The target, a PemK family transcriptional regulator from Bacillaceae (possibly one domain of it): MIKTVKRGEVYLANMDTDVQGVLIVQNNRGNLFSPTTIVLEIKDTKIDYFSLRTIDKSRLIKRVGQLSTYQMQQVSENMTAVILGVREPALV

The starting antibody Fv, with its heavy and light variable domains: VH: QVQLVQSGPEVKKPGASVKVSCKASGYTFTNYAISWVRQAPGQGLEWLGWISSSSGNTNYAQKFQGRVTMTTDTSTSTASMELRSLRSDDTAVYYCARDRHIGGLDIEHGGSGGMDPWGQGTLVTVSS VL: DIQMTQSPVSLSASVGDRVTITCRASQSIYDGLNWYQQKPGRAPKLLIYYADLLQTGGPSRFSGRGSETEFSLTISSLQPEDFATYYCQQSYSLPLTFGQGTKLEIK

Residues are numbered sequentially along each chain, not by an antibody convention. All structures and binding effects here were computed, so however plausible, they remain predictions.

The site comprised target strands carrying V10, L12, D18 to G21, I42 and I61 to Q66, the loop from K43 to I47, and L67, S68 and the helical Q71. At the start, heavy CDR-H1 and CDR-H2 hydrogen-bonded to target D44, while heavy Y32, R98 and R100 converged on target D18. Heavy I102 and I107 lay against hydrophobic side chains, and light D31, Y50, D52 and L53 surrounded target K62.

Under heavy Y32R and H101F together, predicted affinity held steady. In CDR-H1, the arginine turned the tyrosine's hydrogen bond to target D18 into a salt bridge. In CDR-H3, H101 had grazed target T45, and F101 only grazed D44 and T45. The new charge pair brought no net benefit in this combination, and the starting design remained the template.

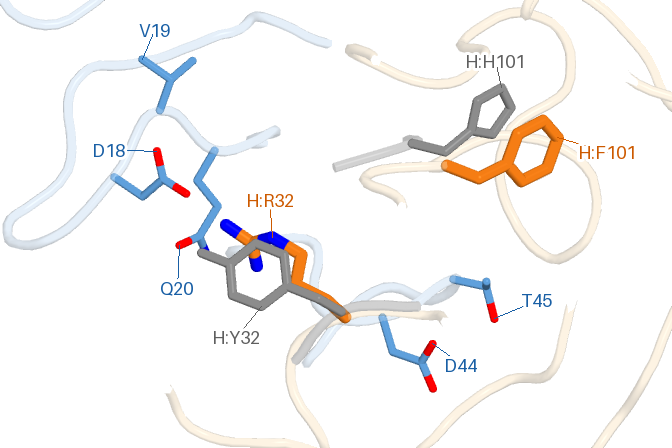
Heavy Y32R and H101F near target D18, V19, Q20, D44 and T45, with old side chains gray, new ones orange and target residues blue. Dashes in these pictures mark polar contacts in a single prediction; the discussion ignores those that don't recur across predictions.

The binder was next changed by heavy Y32G, and what followed was a severe predicted impairment. Glycine had no side chain to bond with target D18, and the mutant could not be placed reliably. The position probably needed a long side chain able to donate a hydrogen bond, as both tyrosine and arginine can.

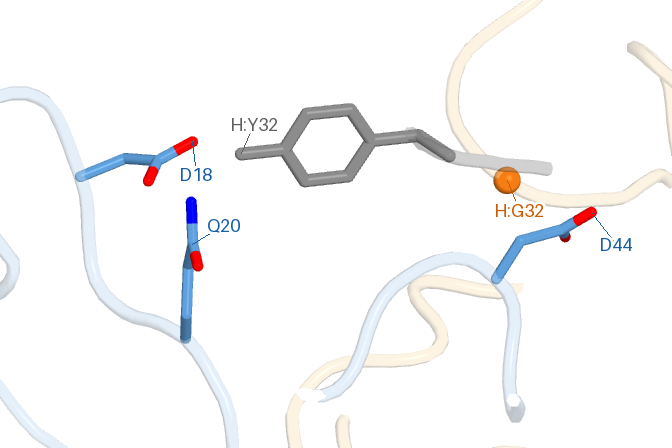
Heavy Y32G with target D18, Q20 and D44.

Modelled binding after light Y50G was greatly reduced. This CDR-L2 tyrosine had rested against target L12, K62 and V64 and made a backbone hydrogen bond with K62. With glycine, no dependable complex emerged, presumably because the ring had covered a broad nonpolar patch that glycine left bare.

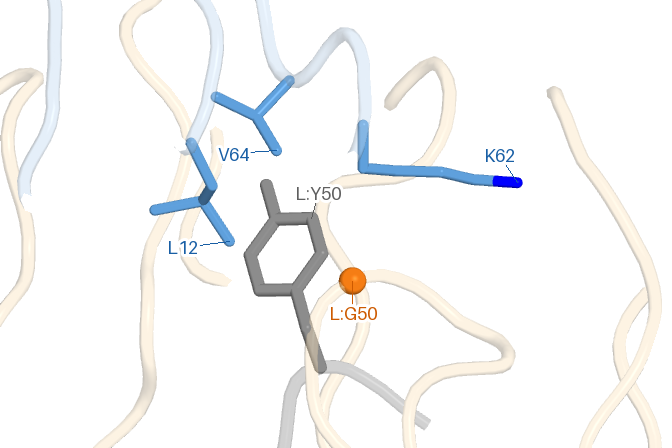
Light Y50G with target L12, K62 and V64.

Evaluating heavy S53G with G110W suggested far poorer binding. S53 in CDR-H2 had only skimmed target D44, and G110 in CDR-H3 had skimmed V64. Tryptophan may have been too bulky there, or glycine may have loosened CDR-H2, but the mutant's placement was too uncertain to tell.

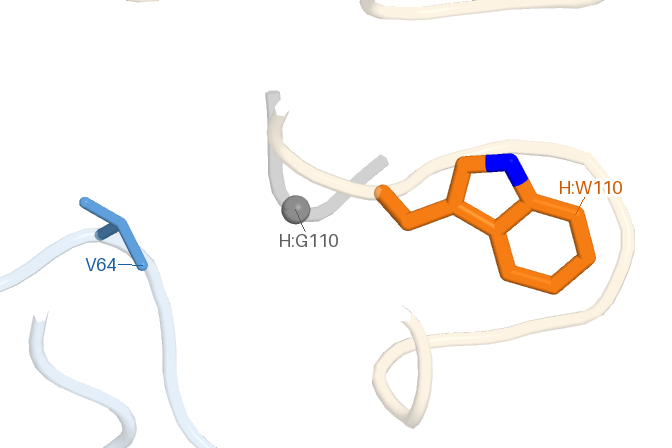
Heavy G110W beside target V64.

After heavy Y32R, A33S and D106N, the binder was predicted to hold the target more tightly than the template did. R32 again formed a salt bridge with target D18 and now also hydrogen-bonded to the V19 backbone. Where A33 had hardly reached target D44, S33 bonded to it through both backbone and side chain, a hydroxyl being a natural partner for a carboxylate. In CDR-H3, N106 stayed as marginal to target Q71 as D106 had been, though heavy L105 gained a backbone hydrogen bond with Q71 and heavy I107 lost its contact with L67. No single mutation could be credited, and all three passed into the new template.

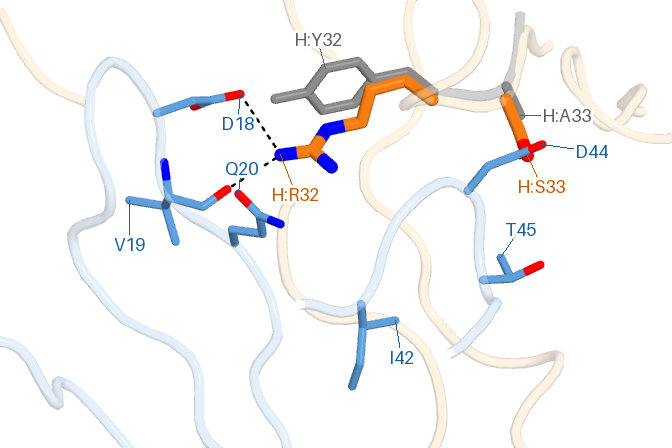
Heavy Y32R and A33S with target D18, V19, Q20, I42, D44 and T45.

Under heavy N31D, computed affinity stayed about level. Either residue lay against target K43 and joined D44 in a main-chain hydrogen bond, which needs no particular side chain. The aspartate formed no salt bridge with K43, and although heavy H101 settled against target T45, the template was kept.

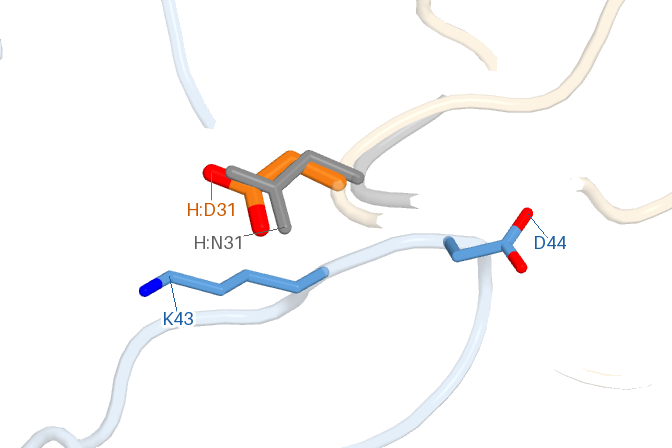
Heavy N31D with target K43 and D44.

Light Y49Q changed a framework residue, with a large predicted loss of binding. The tyrosine had lain across target L12 and V19, whereas the glutamine mutant had no trustworthy binding mode. A flexible polar amide was probably a poor substitute for a broad ring against these aliphatic side chains.

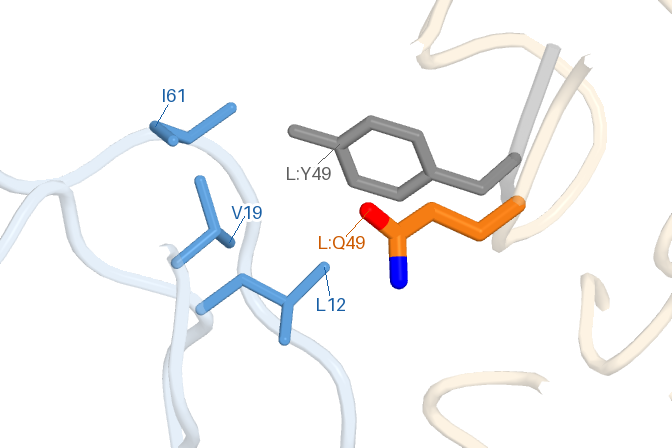
Light Y49Q with target L12, V19 and I61.

Predicted binding after heavy T30E, heavy G104H and light L53Y fell sharply. T30 in CDR-H1 had been at the fringe of target D44, G104 in CDR-H3 at the fringe of T45, and L53 in CDR-L2 against I61. Each replacement was larger, and the glutamate put negative charge near D44. Crowding or repulsion was plausible, but without a reliable complex the cause remained open.

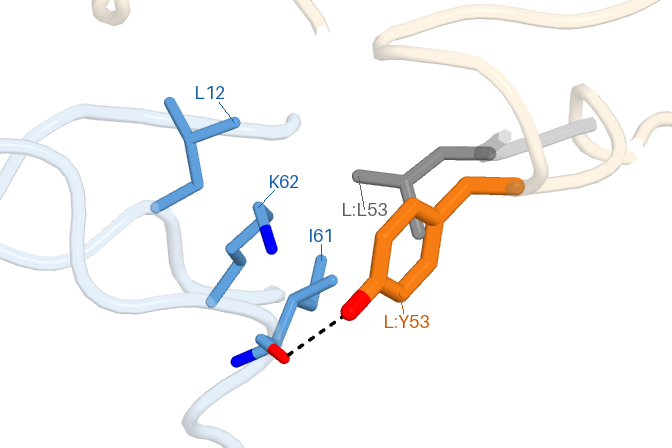
Light L53Y with target L12, I61 and K62.

Modelling heavy S52G with I102R pointed to much weaker binding, and the mutant found no convincing position on the target. Glycine removed the CDR-H2 hydroxyl that had bonded to target D44. Arginine put a long, charged side chain where I102 had lightly contacted target V10, I42, T45 and V64, a mostly nonpolar setting. Either mutation could have done the damage.

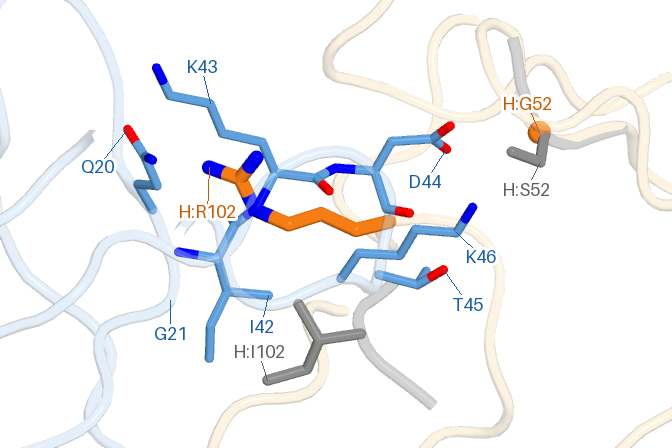
Heavy I102R and S52G, laid onto the template's pose, with target Q20, G21 and I42 to K46.

After light Y49I, the binder was expected to grip more loosely than the template. Isoleucine just reached target L12 and lost the tyrosine's contact with V19. Heavy R100 picked up contacts with V19, and heavy H101 a main-chain hydrogen bond with target T45, without making up the loss. Taken with the glutamine result, this suggested that the ring's reach and shape mattered beyond hydrophobicity alone.

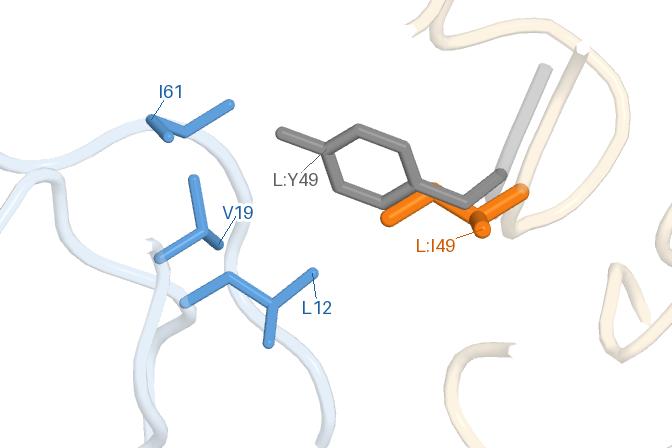
Light Y49I with target L12, V19 and I61.

Under heavy R100T and L105F, both in CDR-H3, predicted affinity went down. Threonine gave up the salt bridge to target D18 and merely brushed V19, with which light Y49 also lost contact. F105 kept the leucine's contacts with target I42, T45 and I47 and its backbone bond with Q71, trading K46 for L67. The lost salt bridge seemed the likelier cause, although neither mutation was tested alone.

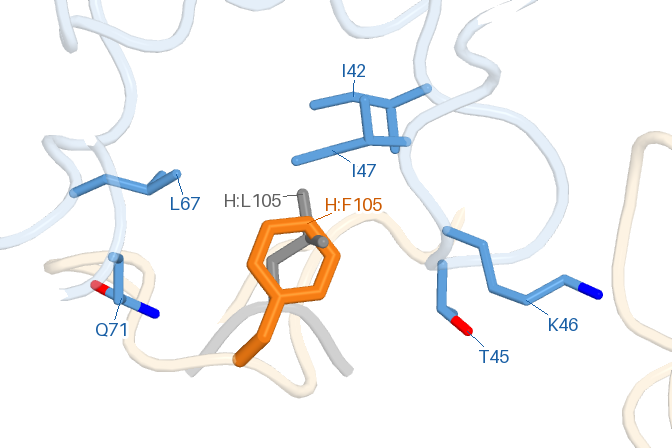
Heavy L105F with target I42, T45, K46, I47, L67 and Q71.

The binder was then changed by heavy N31D and S55D, and a predicted enhancement followed. D31 kept the asparagine's contacts with target K43 and D44. In CDR-H2, S55 had been only loosely near target D44 and K46, but D55 formed a salt bridge with K46, and heavy S54 gained a hydrogen bond to the same lysine. This apparently outweighed having D55 close to the like-charged D44. Since N31D alone had been neutral on this template, S55D was the probable source of the gain. Both mutations were carried forward.

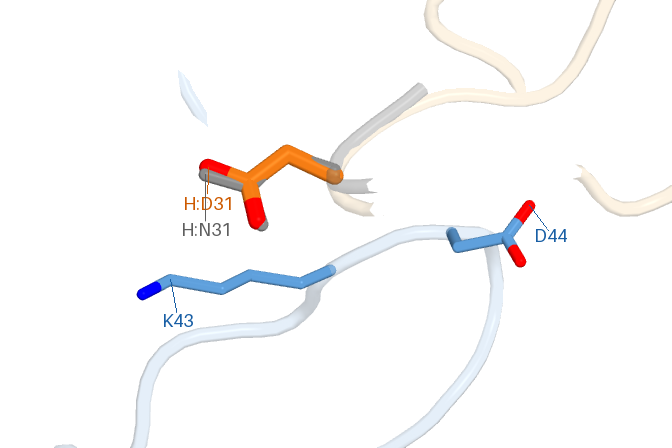
Heavy N31D, from the mutant also carrying S55D, with target K43 and D44.

Computed binding after heavy R32Y and light S93E was reduced. Restoring the tyrosine left a hydrogen bond to target D18 in place of the arginine's salt bridge and its bond to the V19 backbone. Light position 93, in CDR-L3, made no lasting target contact as serine or glutamate. This suggested that arginine suited the current template, though an indirect effect of the added glutamate could not be excluded.

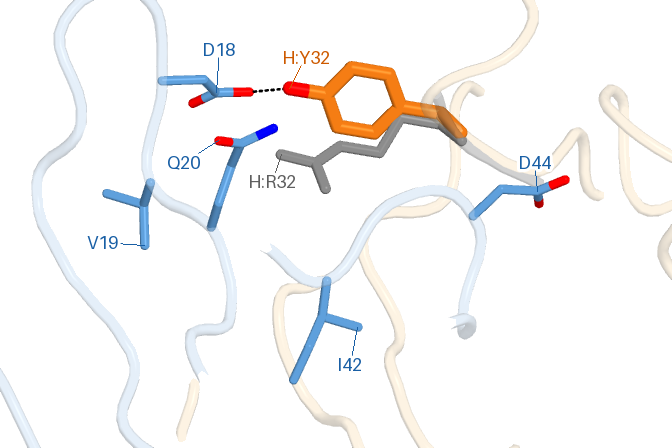
Heavy R32Y with target D18, V19, Q20, I42 and D44.

The prediction for heavy I102N was poorer binding. The isoleucine had leaned on target I42, whereas asparagine lay against L12, Q20 and G21 and hydrogen-bonded to the G21 backbone. Heavy L105 lost its own contact with I42. The new polar bond apparently did not repay the lost hydrophobic packing, consistent with the earlier mutant containing I102R.

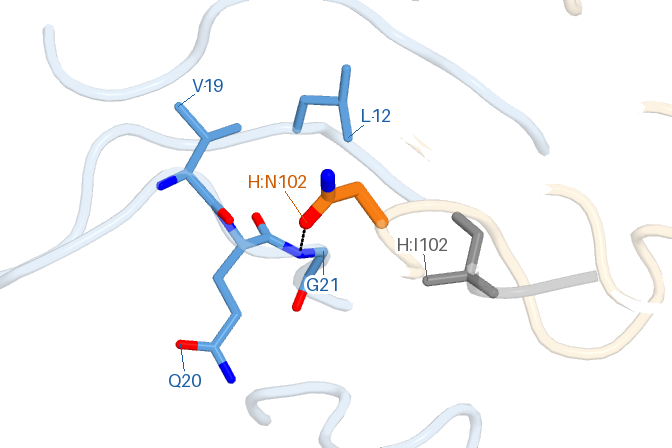
Heavy I102N, with the template laid onto the new pose, near target L12, V19, Q20 and G21.

After heavy H101F alone, the binder was predicted to hold on more tightly than the template, and the mutation was kept. Its own contacts did not explain this, since the histidine had rested on target T45 and the phenylalanine only grazed it. Elsewhere, heavy W50 came against T45 and heavy I107 against target V64 and G65, while heavy S33 lost its side-chain bond to D44. The ring may have helped the loops settle differently. Its benefit may also have depended on context, given the earlier neutral result alongside Y32R.

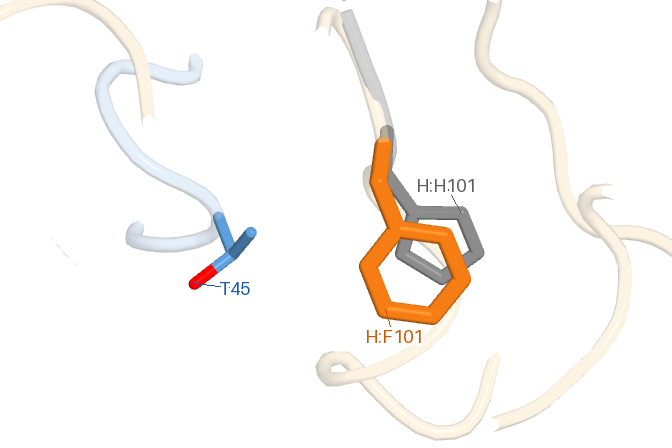
Heavy H101F beside target T45.

That mutant was the best design overall, combining heavy N31D, Y32R, A33S, S55D, H101F and D106N with an unchanged light chain. It was predicted to bind far better than the start, with moderate confidence in the modelled interface.

Its sequence was: VH: QVQLVQSGPEVKKPGASVKVSCKASGYTFTDRSISWVRQAPGQGLEWLGWISSSDGNTNYAQKFQGRVTMTTDTSTSTASMELRSLRSDDTAVYYCARDRFIGGLNIEHGGSGGMDPWGQGTLVTVSS VL: DIQMTQSPVSLSASVGDRVTITCRASQSIYDGLNWYQQKPGRAPKLLIYYADLLQTGGPSRFSGRGSETEFSLTISSLQPEDFATYYCQQSYSLPLTFGQGTKLEIK

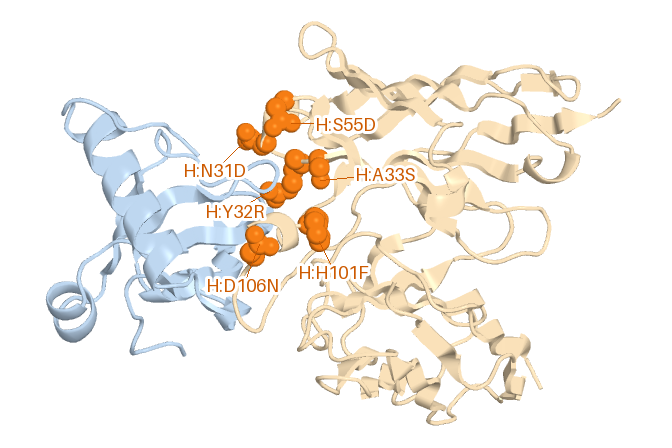
The whole final complex, with the target pale blue, the binder pale orange and side chains that differ from the start as orange spheres.

For this target, the predictions favored complementary charges around a hydrophobic center. Target D18 was best met by arginines at heavy 32, 98 and 100. The target loop bearing D44 and K46 suited serines at heavy 33 and 52 to 54, with aspartate at heavy 55, while target K62 paired with light D31 and D52. Tyrosines at light 49 and 50 covered target L12, V19 and V64, and aliphatic residues at heavy 102, 105 and 107 covered V10, I42, I47 and V64. Phenylalanine was preferred at heavy 101 in the final setting, and heavy 31 accepted asparagine or aspartate.

The predictions argued against glycine at heavy 32, smaller side chains in place of either light tyrosine, and polar residues at heavy 102. Less certainly, because these mutations came in combinations, they also disfavored removing heavy R100 or the S52 hydroxyl and adding bulk at heavy G104 or G110.